The target was a helix-turn-helix domain-containing protein, and the sequence used may be only one domain of it. The binder was an antibody Fv directed at a patch of strands and loops in the N-terminal half of that sequence. Every structure and every statement about binding here came from computational prediction, with nothing measured.

Target sequence: MRMTYEKSTDSAYIYFSKEKNNKIVKTISLNDDMTFNADIDENGNVIGIEILDFKETYGYIPKNIQVESLNDADSLKVYTPAEVAKILKVNSDTVRRYIRTGKIRASRVGKTYRITQKNIEEFLNSTLVK

Starting design: VH: EVHLVESGGGLVQPGRSLRLSCAASGFTSRSDWMHWVRQAPGKGLEWVSDINYSGDSIGYADSVKGRFTVSRDNAKNSLYLQMNSLRGEDTAIYYCAKSTTRTRGPYRGPMIVWGQGTTVTVSS VL: DIQMTQSPILLSASVGDRVTITCRASQSIDYLLNWYQQRTNGSPRLLIYAADSQMSGVPSRFSGSGSGTDFTLTINSLQPDDEADYYCQQDYSPYSTTFGAGTRLEIK

This is the structural model for those sequences.
């Protein structure tokens, strides 16, 4: 999925196409002003959305689309001390020491540690300068 | 909401000139086309001319080419039709209409907003 | 230039009737056909766009169909307020747009 914005026309387009060379066979408007439009392929799938007058309507130019996983277990992404060491640019012995001293929270699974992304973020937040 | 109000109609002699105006109020779009559509007494709708927002695309019906000139002033949200060398067959109600064009597609779009019309009578 | 042939020119029907108005293009215009209503002393009003897509606020008894060259407007269960002139219009051509000659619908 990608989004384009054309400043000269103040138009945005969101591409949903997952298939090569899909042909638009029909466009339907989602509002009476026809500034919010859906392109439909021969299979009945919406392959794109056109949004006209974007800045005029919303007061900003589109930039990045962030995808948030509402029902995903992303909070359960688990790292080893070696992986955390790469992220923090330190030795893995340093990470193990941080775990032993309580600076980084980790779960113990057997004799090995597992660190969540949340645990890494909490550590970075707790060590902020100022 | 967009509203269109035409003005400048009247009685004029053949061979003379007249300038119509259409004032748009409310929100206007960089994606719009503005149209002139006329209707002779007791007859159907006839497209006359149109112009896109930037003014770099303009259309004329064959019956008015060389005699009529469409223009727009986006700062005033206004559309104009300069009608020269008027003939009896130009007698009609002249409507202003707006459509919204796609950035992707070959068409101007349906005319979603219409004015009330202004009457032009060409008679000696 | 794309010619739009509309029929019938005059249609007389009773409240409750189903009526059909046809529009034929001189060449394929895909689905890019619009229908307008104009009541006596009124401005035109868009009813149907893209052959079969209904504008908001248009009663469900109005429907459109067709593609290519042959298109229809159908009014089910005719009402007194439906007495009007009806026009088809192509917006396929990048150079011009054209209307059909119109159909006058009279309610008995």
């Amino acid at each position: 999925m990608r989004m384009t914005y054309e400043k000269s026309t103040d138009s945005a387009y969101i591409y949903f196409s997952k298939e090569k060379n899909n042909k638009i066979v029909k466009t339907i408007s989602l509002n009476d002003d026809m500034t919010f439009n859906a392109d439909i392929d021969e299979n009945g799938n919406v392959i794109g959305i056109e949004i006209l007058d974007f800045k005029e309507t919303y007061g900003y130019i589109p930039k990045n689309i962030q995808v948030e996983s509402l029902n995903d277990a992303d909070s359960l992404k688990v790292y080893t001390p070696a992986e955390v060491a790469k992220i923090l640019k330190v030795n893995s012995d340093t990470v193990r020491r941080y775990i032993r001293t309580g600076k980084i929270r980790a779960s113990r699974v057997g004799k090995t540690y597992r660190i969540t992304q949340k645990n890494i973020e909490e550590f970075l937040n707790s060590t902020l300068v100022k | 909401e967009v509203h269109l109000v035409e003005s400048g109609g009247g009685l004029v002699q053949p061979g003379r000139s007249l300038r119509l105006s259409c004032a748009a109020s409310g929100f206007t779009s960089r994606s719009d086309w503005m149209h002139w559509v006329r209707q002779a007494p007791g007859k159907g709708l006839e497209w006359v001319s149109d112009i896109n927002y930037s003014g770099d695309s303009i259309g004329y019906a064959d019956s008015v080419k060389g005699r009529f000139t469409v223009s727009r002033d986006n700062a005033k949200n206004s559309l104009y039709l300069q009608m020269n060398s008027l003939r009896g067959e130009d007698t009609a109600i002249y409507y202003c209409a707006k459509s919204t064009t796609r950035t992707r597609g070959p068409y101007r779009g349906p005319m979603i907003v219409w004015g009330q019309g202004t009457t032009v009578t060409v008679s000696s | 230039d794309i010619q739009m042939t509309q029929s019938p020119i005059l249609l007389s029907a009773s409240v409750g009737d189903r009526v059909t108005i046809t529009c034929r293009a001189s060449q394929s215009i895909d689905y890019l056909l619009n229908w307008y209503q104009q009541r006596t002393n009124g401005s035109p009003r868009l009813l149907i766009y893209a052959a079969d897509s209904q504008m908001s606020g248009v009663p469900s008894r109005f429907s459109g169909s067709g593609s290519g060259t042959d298109f229809t407007l159908t009014i089910n269960s005719l009402q007194p307020d439906d007495e009007a002139d009806y026009y088809c219009q192509q917006d396929y051509s990048p150079y011009s747009t054209t209307f059909g000659a119109g159909t006058r619908l009279e309610i008995k």

Numbering runs sequentially along each chain. Binder residues carry H: for the heavy chain or L: for the light chain, and residues without a prefix belong to the target.

In the starting model, CDR-H3 lay against strands bearing the acidic Asp39 and Glu50 and the aromatic Tyr13 and Tyr15. CDR-H1 reached Thr9, Asp53 and Glu56. The light chain met the stretch from Lys26 to Ser29 and shared the loop from Asp32 to Met34 with CDR-H3. A script chose the swaps, and each variant was built on and compared with the working design, the best one up to that point.

Variant 1, H:T103A/H:I112A/L:Y31L, was predicted to be detrimental to binding. It gave no reliable bound structure, so only the original contacts could be examined. In CDR-H3, H:Thr103 had hydrogen-bonded to Glu50 through its side chain and backbone, and H:Ile112 had rested against Asp33 and Met34. In CDR-L1, L:Tyr31 had covered Lys26 and bonded to the Thr27 backbone. Losing hydroxyl groups and nonpolar bulk together may have been too costly, but no single swap could be blamed.

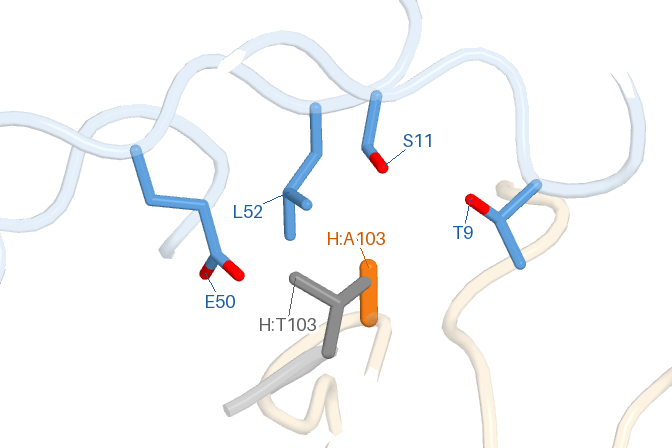
H:T103A near Thr9, Ser11, Glu50 and Leu52, with the old side chain in gray, the new one in orange and target residues in blue. Here and below, any dashes link polar atoms that lie close in one sampled model; only those that persist from model to model count as bonds in the text.

Variant 2, H:T103S/H:I112L, was expected to leave affinity about where it was. H:Ser103 retained the hydrogen bonding to Glu50, and H:Leu112 sat against Asp33 and Met34 as isoleucine had. Serine keeps threonine's hydroxyl and leucine matches isoleucine in size, which probably explained the tolerance. The starting design remained the working design.

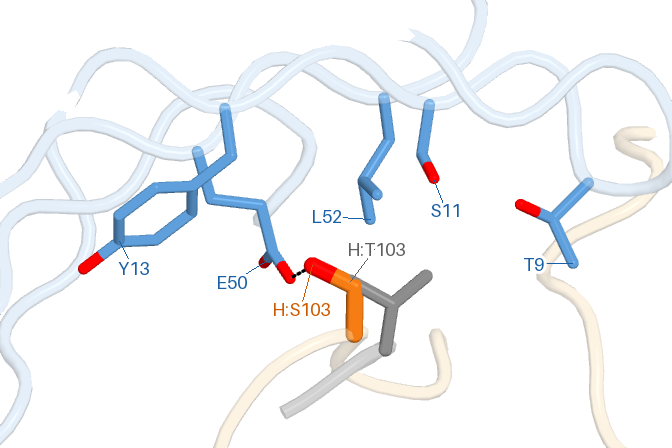
H:T103S with Ser11, Tyr13, Glu50 and Leu52.

Variant 3, H:S31H/H:R102Y/L:Y49A, brought no real change in predicted binding and was not kept. In CDR-H1, H:Ser31 had only grazed the target, whereas histidine contacted Thr9 and Leu52 and hydrogen-bonded to Ser11 and the Thr9 backbone. In CDR-H3, H:Tyr102 lay against Thr27, Met34 and Asn37 but gave up arginine's salt bridges to Asp39 and Glu50 and its hydrogen bond to Thr27. H:Arg104 paired with Asp39 instead.

The framework residue L:Tyr49 had bonded to the Ser29 backbone and leaned on Met34, contacts that alanine largely lost. Gains and losses may have cancelled, so the result did not show that any of these swaps was harmless alone.

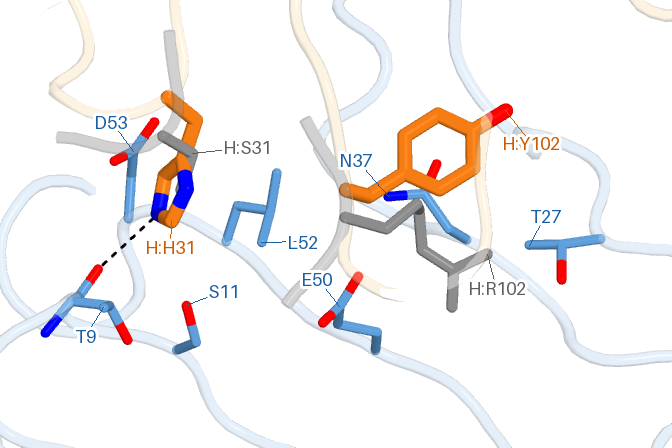
H:R102Y and H:S31H with Thr9, Ser11, Thr27, Asn37, Glu50 and Leu52.

The affinity of variant 4, H:T103K, was estimated to be close to that of the working design. Lysine lost the side-chain hydrogen bond to Glu50, kept the backbone one and reached Glu6 to form a salt bridge. Elsewhere, L:Ser53 gained a hydrogen bond to Lys26. The position evidently did not require a hydroxyl, perhaps because one polar contact could stand in for another. The swap was not carried forward.

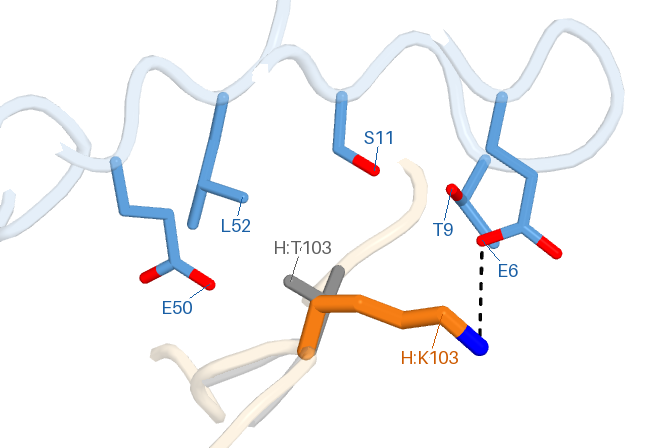
H:T103K with Glu6, Ser11, Glu50 and Leu52.

Variant 5, H:S29G/L:S56R, was predicted to be neutral for binding and was set aside. Glycine removed the hydrogen bond from H:Ser29 in CDR-H1 to Asp53. H:Ser31 took over bonding to that residue, although H:Asp32 also came close to it, bringing like charges together. In CDR-L2, L:Arg56 replaced a backbone hydrogen bond to the target's Asp32 with a salt bridge, while L:Met55 lost contact there. These exchanges appeared to balance out.

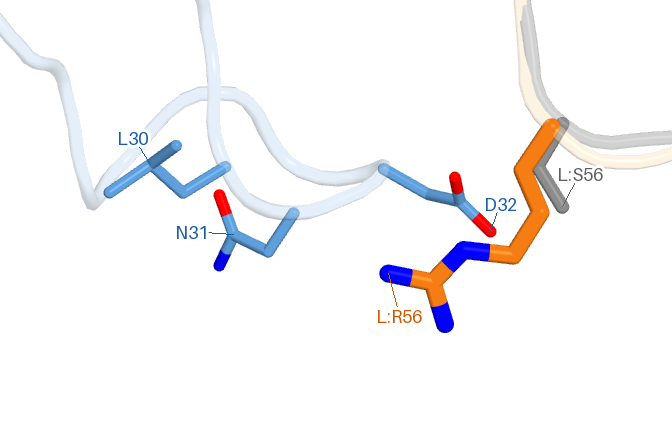
L:S56R beside Leu30, Asn31 and Asp32.

Variant 6, L:Y49Q/L:A50H, was expected to lower affinity. The complex could not be modelled with confidence. Glutamine removed the ring that had rested on Ser29 and Met34, and histidine added bulk in CDR-L2 where L:Ala50 had just brushed Lys26 and Thr27. Since alanine at light-chain position 49 had been tolerated in variant 3, loss of the ring was an incomplete explanation. Crowding by the histidine was another possibility.

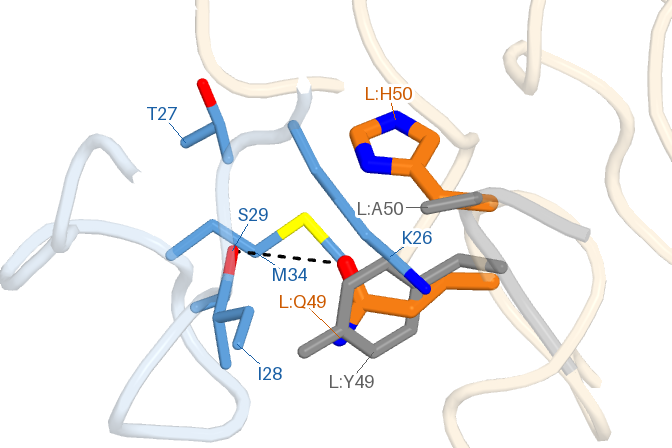
L:Y49Q and L:A50H with Lys26, Thr27, Ile28, Ser29 and Met34.

Variant 7, H:R104E/L:Y31F, was a step back from the working design in predicted binding. No dependable binding arrangement emerged. H:Arg104, in CDR-H3, had lain against Tyr13 and Tyr15 and hydrogen-bonded to Tyr15. Arginine suits aromatic rings, whereas glutamate would bring a negative charge near Glu6 and Glu50. That made the charge reversal a plausible cause, though this variant could not separate it from the loss of the L:Tyr31 hydroxyl.

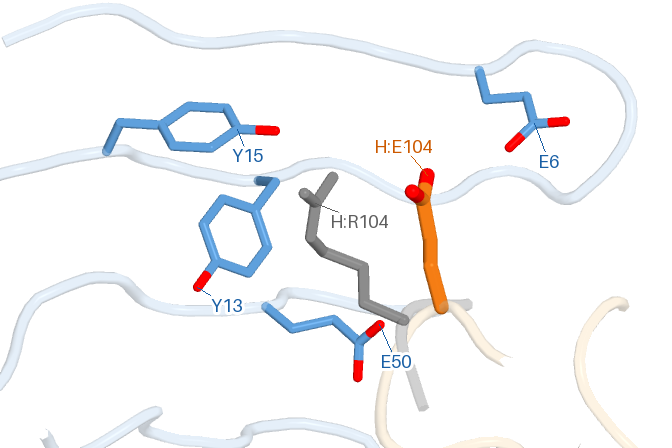
H:R104E among Glu6, Tyr13, Tyr15 and Glu50.

The affinity of variant 8, H:T100V/L:Y49I, was estimated to be lower than that of the working design. Its bound structure was too uncertain to interpret. H:Thr100, in CDR-H3, had touched Met34 and hydrogen-bonded to the Asp33 backbone. Valine has a similar shape but no polar group, and isoleucine likewise could not reproduce the bond from L:Tyr49 to Ser29. Either swap, or the two together, could have been responsible.

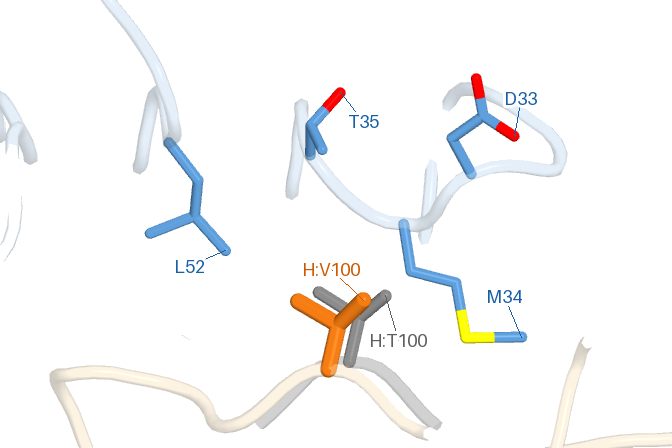
H:T100V with Asp33, Met34, Thr35 and Leu52.

Variant 9, H:S29R/L:D52T, was predicted to be beneficial for binding. H:Arg29 lay along Asp53 and formed a salt bridge where serine had made a hydrogen bond, and H:Ser31 also bonded to Asp53. In CDR-L2, threonine gave up the salt bridge from L:Asp52 to Lys26 and scarcely reached that residue. Both swaps made the binder more positive, which may have suited this largely acidic site, but their contributions were not separated. This variant became the working design.

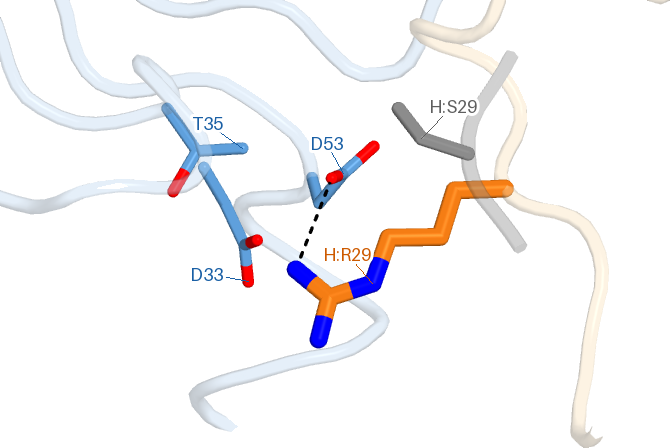
H:S29R with Asp33, Thr35 and Asp53.

Variant 10, H:T103W/L:Y31Q, was expected to weaken binding. Tryptophan preserved the hydrogen bonding to Glu50 and the contact with Tyr13, and also reached Ser11. In the working design, L:Tyr31 had spread across Ile24, Val25 and Lys26 and bonded to Thr27, but glutamine made only glancing contact with that stretch. H:Arg29 also lost its salt bridge to Asp53. The missing light-chain ring was a likely contributor, although the bulky tryptophan might have shifted the heavy chain. Neither swap was kept.

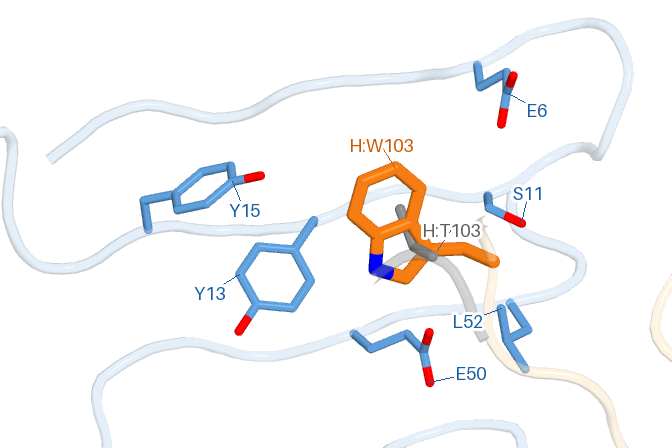
H:T103W with Ser11, Tyr13, Tyr15 and Glu50.

Variant 11, L:Y31F, left predicted binding essentially unchanged, and the working design stayed as it was. Phenylalanine covered Ile24, Val25 and Lys26 as tyrosine had, without the hydrogen bond to Thr27. The ring therefore seemed to matter more than the hydroxyl. This also pointed to H:R104E as the problem in variant 7, although that variant had been built on the starting design.

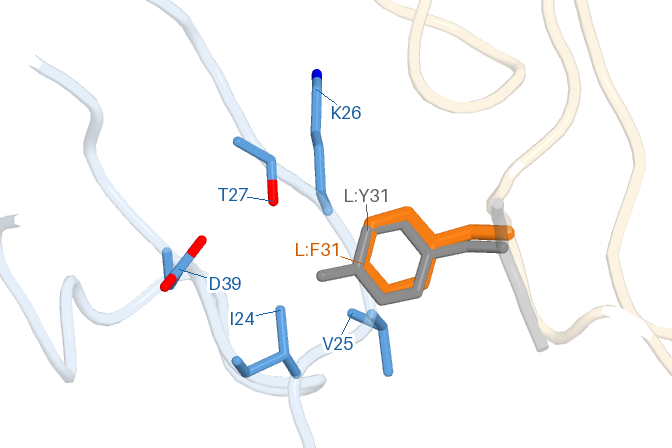
L:Y31F with Ile24, Val25, Lys26 and Thr27.

The affinity of variant 12, H:R30S/H:G105L/L:Y31F, was estimated to be higher than that of the working design. In CDR-H3, H:Gly105 had made no consistent contact, whereas leucine settled against Ile24 and Thr27, a good match for a nonpolar side chain. In CDR-H1, H:Ser30 traded arginine's contacts with Thr9 and Asp10 for a backbone hydrogen bond to Asp53, and H:Arg29 extended to Glu56. L:Phe31 sat as it had in variant 11. Since L:Y31F alone had been neutral, the gain probably came from one or both heavy-chain swaps. All three were carried forward.

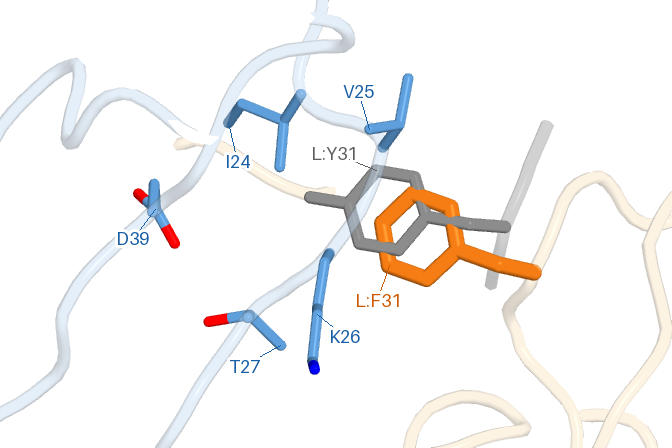
L:Y31F alongside Ile24, Val25, Lys26, Thr27 and Asp39.

Variant 13, H:T100K, was predicted to benefit binding. Lysine gave up threonine's hydrogen bond to the Asp33 backbone, laid its aliphatic stem against Met34 and Leu52, and formed a salt bridge with Asp53. H:Ser30 and H:Ser31 lost their backbone bonds to Asp53, while H:Ser30 and H:Thr101 gained contact with Thr9.

As the only swap, this one could be credited with the improvement. A long side chain with a positive tip seemed to serve both the nonpolar surface and the acid beyond it, which the short, uncharged valine of variant 8 could not have done. The working design took on H:Lys100.

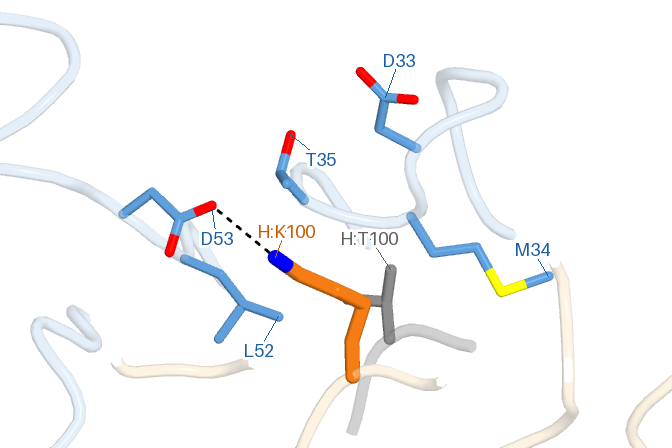
H:T100K with Asp33, Met34, Leu52 and Asp53.

Variant 14, L:T52N/L:Q54L, was expected to leave affinity intact. Both positions lay in CDR-L2. L:Asn52 only skimmed Lys26, like the threonine before it, and neither L:Gln54 nor its leucine replacement engaged the target consistently. These side chains were probably too peripheral to matter, and the swaps were not kept.

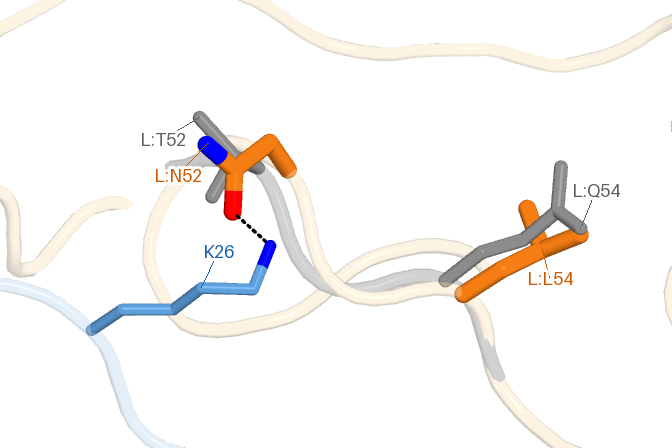
L:T52N and L:Q54L, shown with Lys26.

The best design overall was variant 13, which differed from the start by H:S29R/H:R30S/H:T100K/H:G105L/L:Y31F/L:D52T. It was predicted to bind far better than the starting design, and its interface was modelled with confidence.

Final design: VH: EVHLVESGGGLVQPGRSLRLSCAASGFTRSSDWMHWVRQAPGKGLEWVSDINYSGDSIGYADSVKGRFTVSRDNAKNSLYLQMNSLRGEDTAIYYCAKSKTRTRLPYRGPMIVWGQGTTVTVSS VL: DIQMTQSPILLSASVGDRVTITCRASQSIDFLLNWYQQRTNGSPRLLIYAATSQMSGVPSRFSGSGSGTDFTLTINSLQPDDEADYYCQQDYSPYSTTFGAGTRLEIK

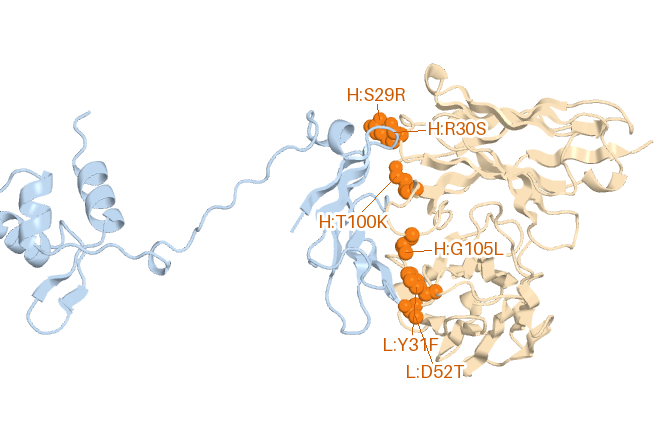
The whole final complex, with the target in pale blue, the binder in pale orange and side chains that differ from the start as orange spheres.

Overall, the predictions favored long, positively charged side chains facing the target's acids. In the final model, H:Lys100 paired with Asp53, H:Arg29 with Glu56, and H:Arg102 with Asp39 and Glu50, while H:Arg104 lay against Tyr13 and Tyr15. H:Lys100 had the clearest support. Extra charge did not always help, since the variants with H:Lys103 or L:Arg56 gained nothing. Heavy-chain position 103 bonded to Glu50 through its backbone and accepted threonine, serine or lysine.

The favored designs also covered the nonpolar parts of the site. They had an aromatic ring at light-chain position 31 over Ile24 to Lys26, H:Leu105 against Ile24 and Thr27, and H:Pro110, H:Ile112, L:Tyr49 and L:Met55 around Met34. Leucine appeared to serve equally well at heavy-chain position 112.

The predictions argued most against an acid at heavy-chain position 104 and against losing the ring at light-chain position 31. They also gave reason for caution with alanine or tryptophan at heavy-chain position 103, alanine at 112, valine at 100, and changes at light-chain positions 49 and 50, although all of these warnings came from swaps made in combination.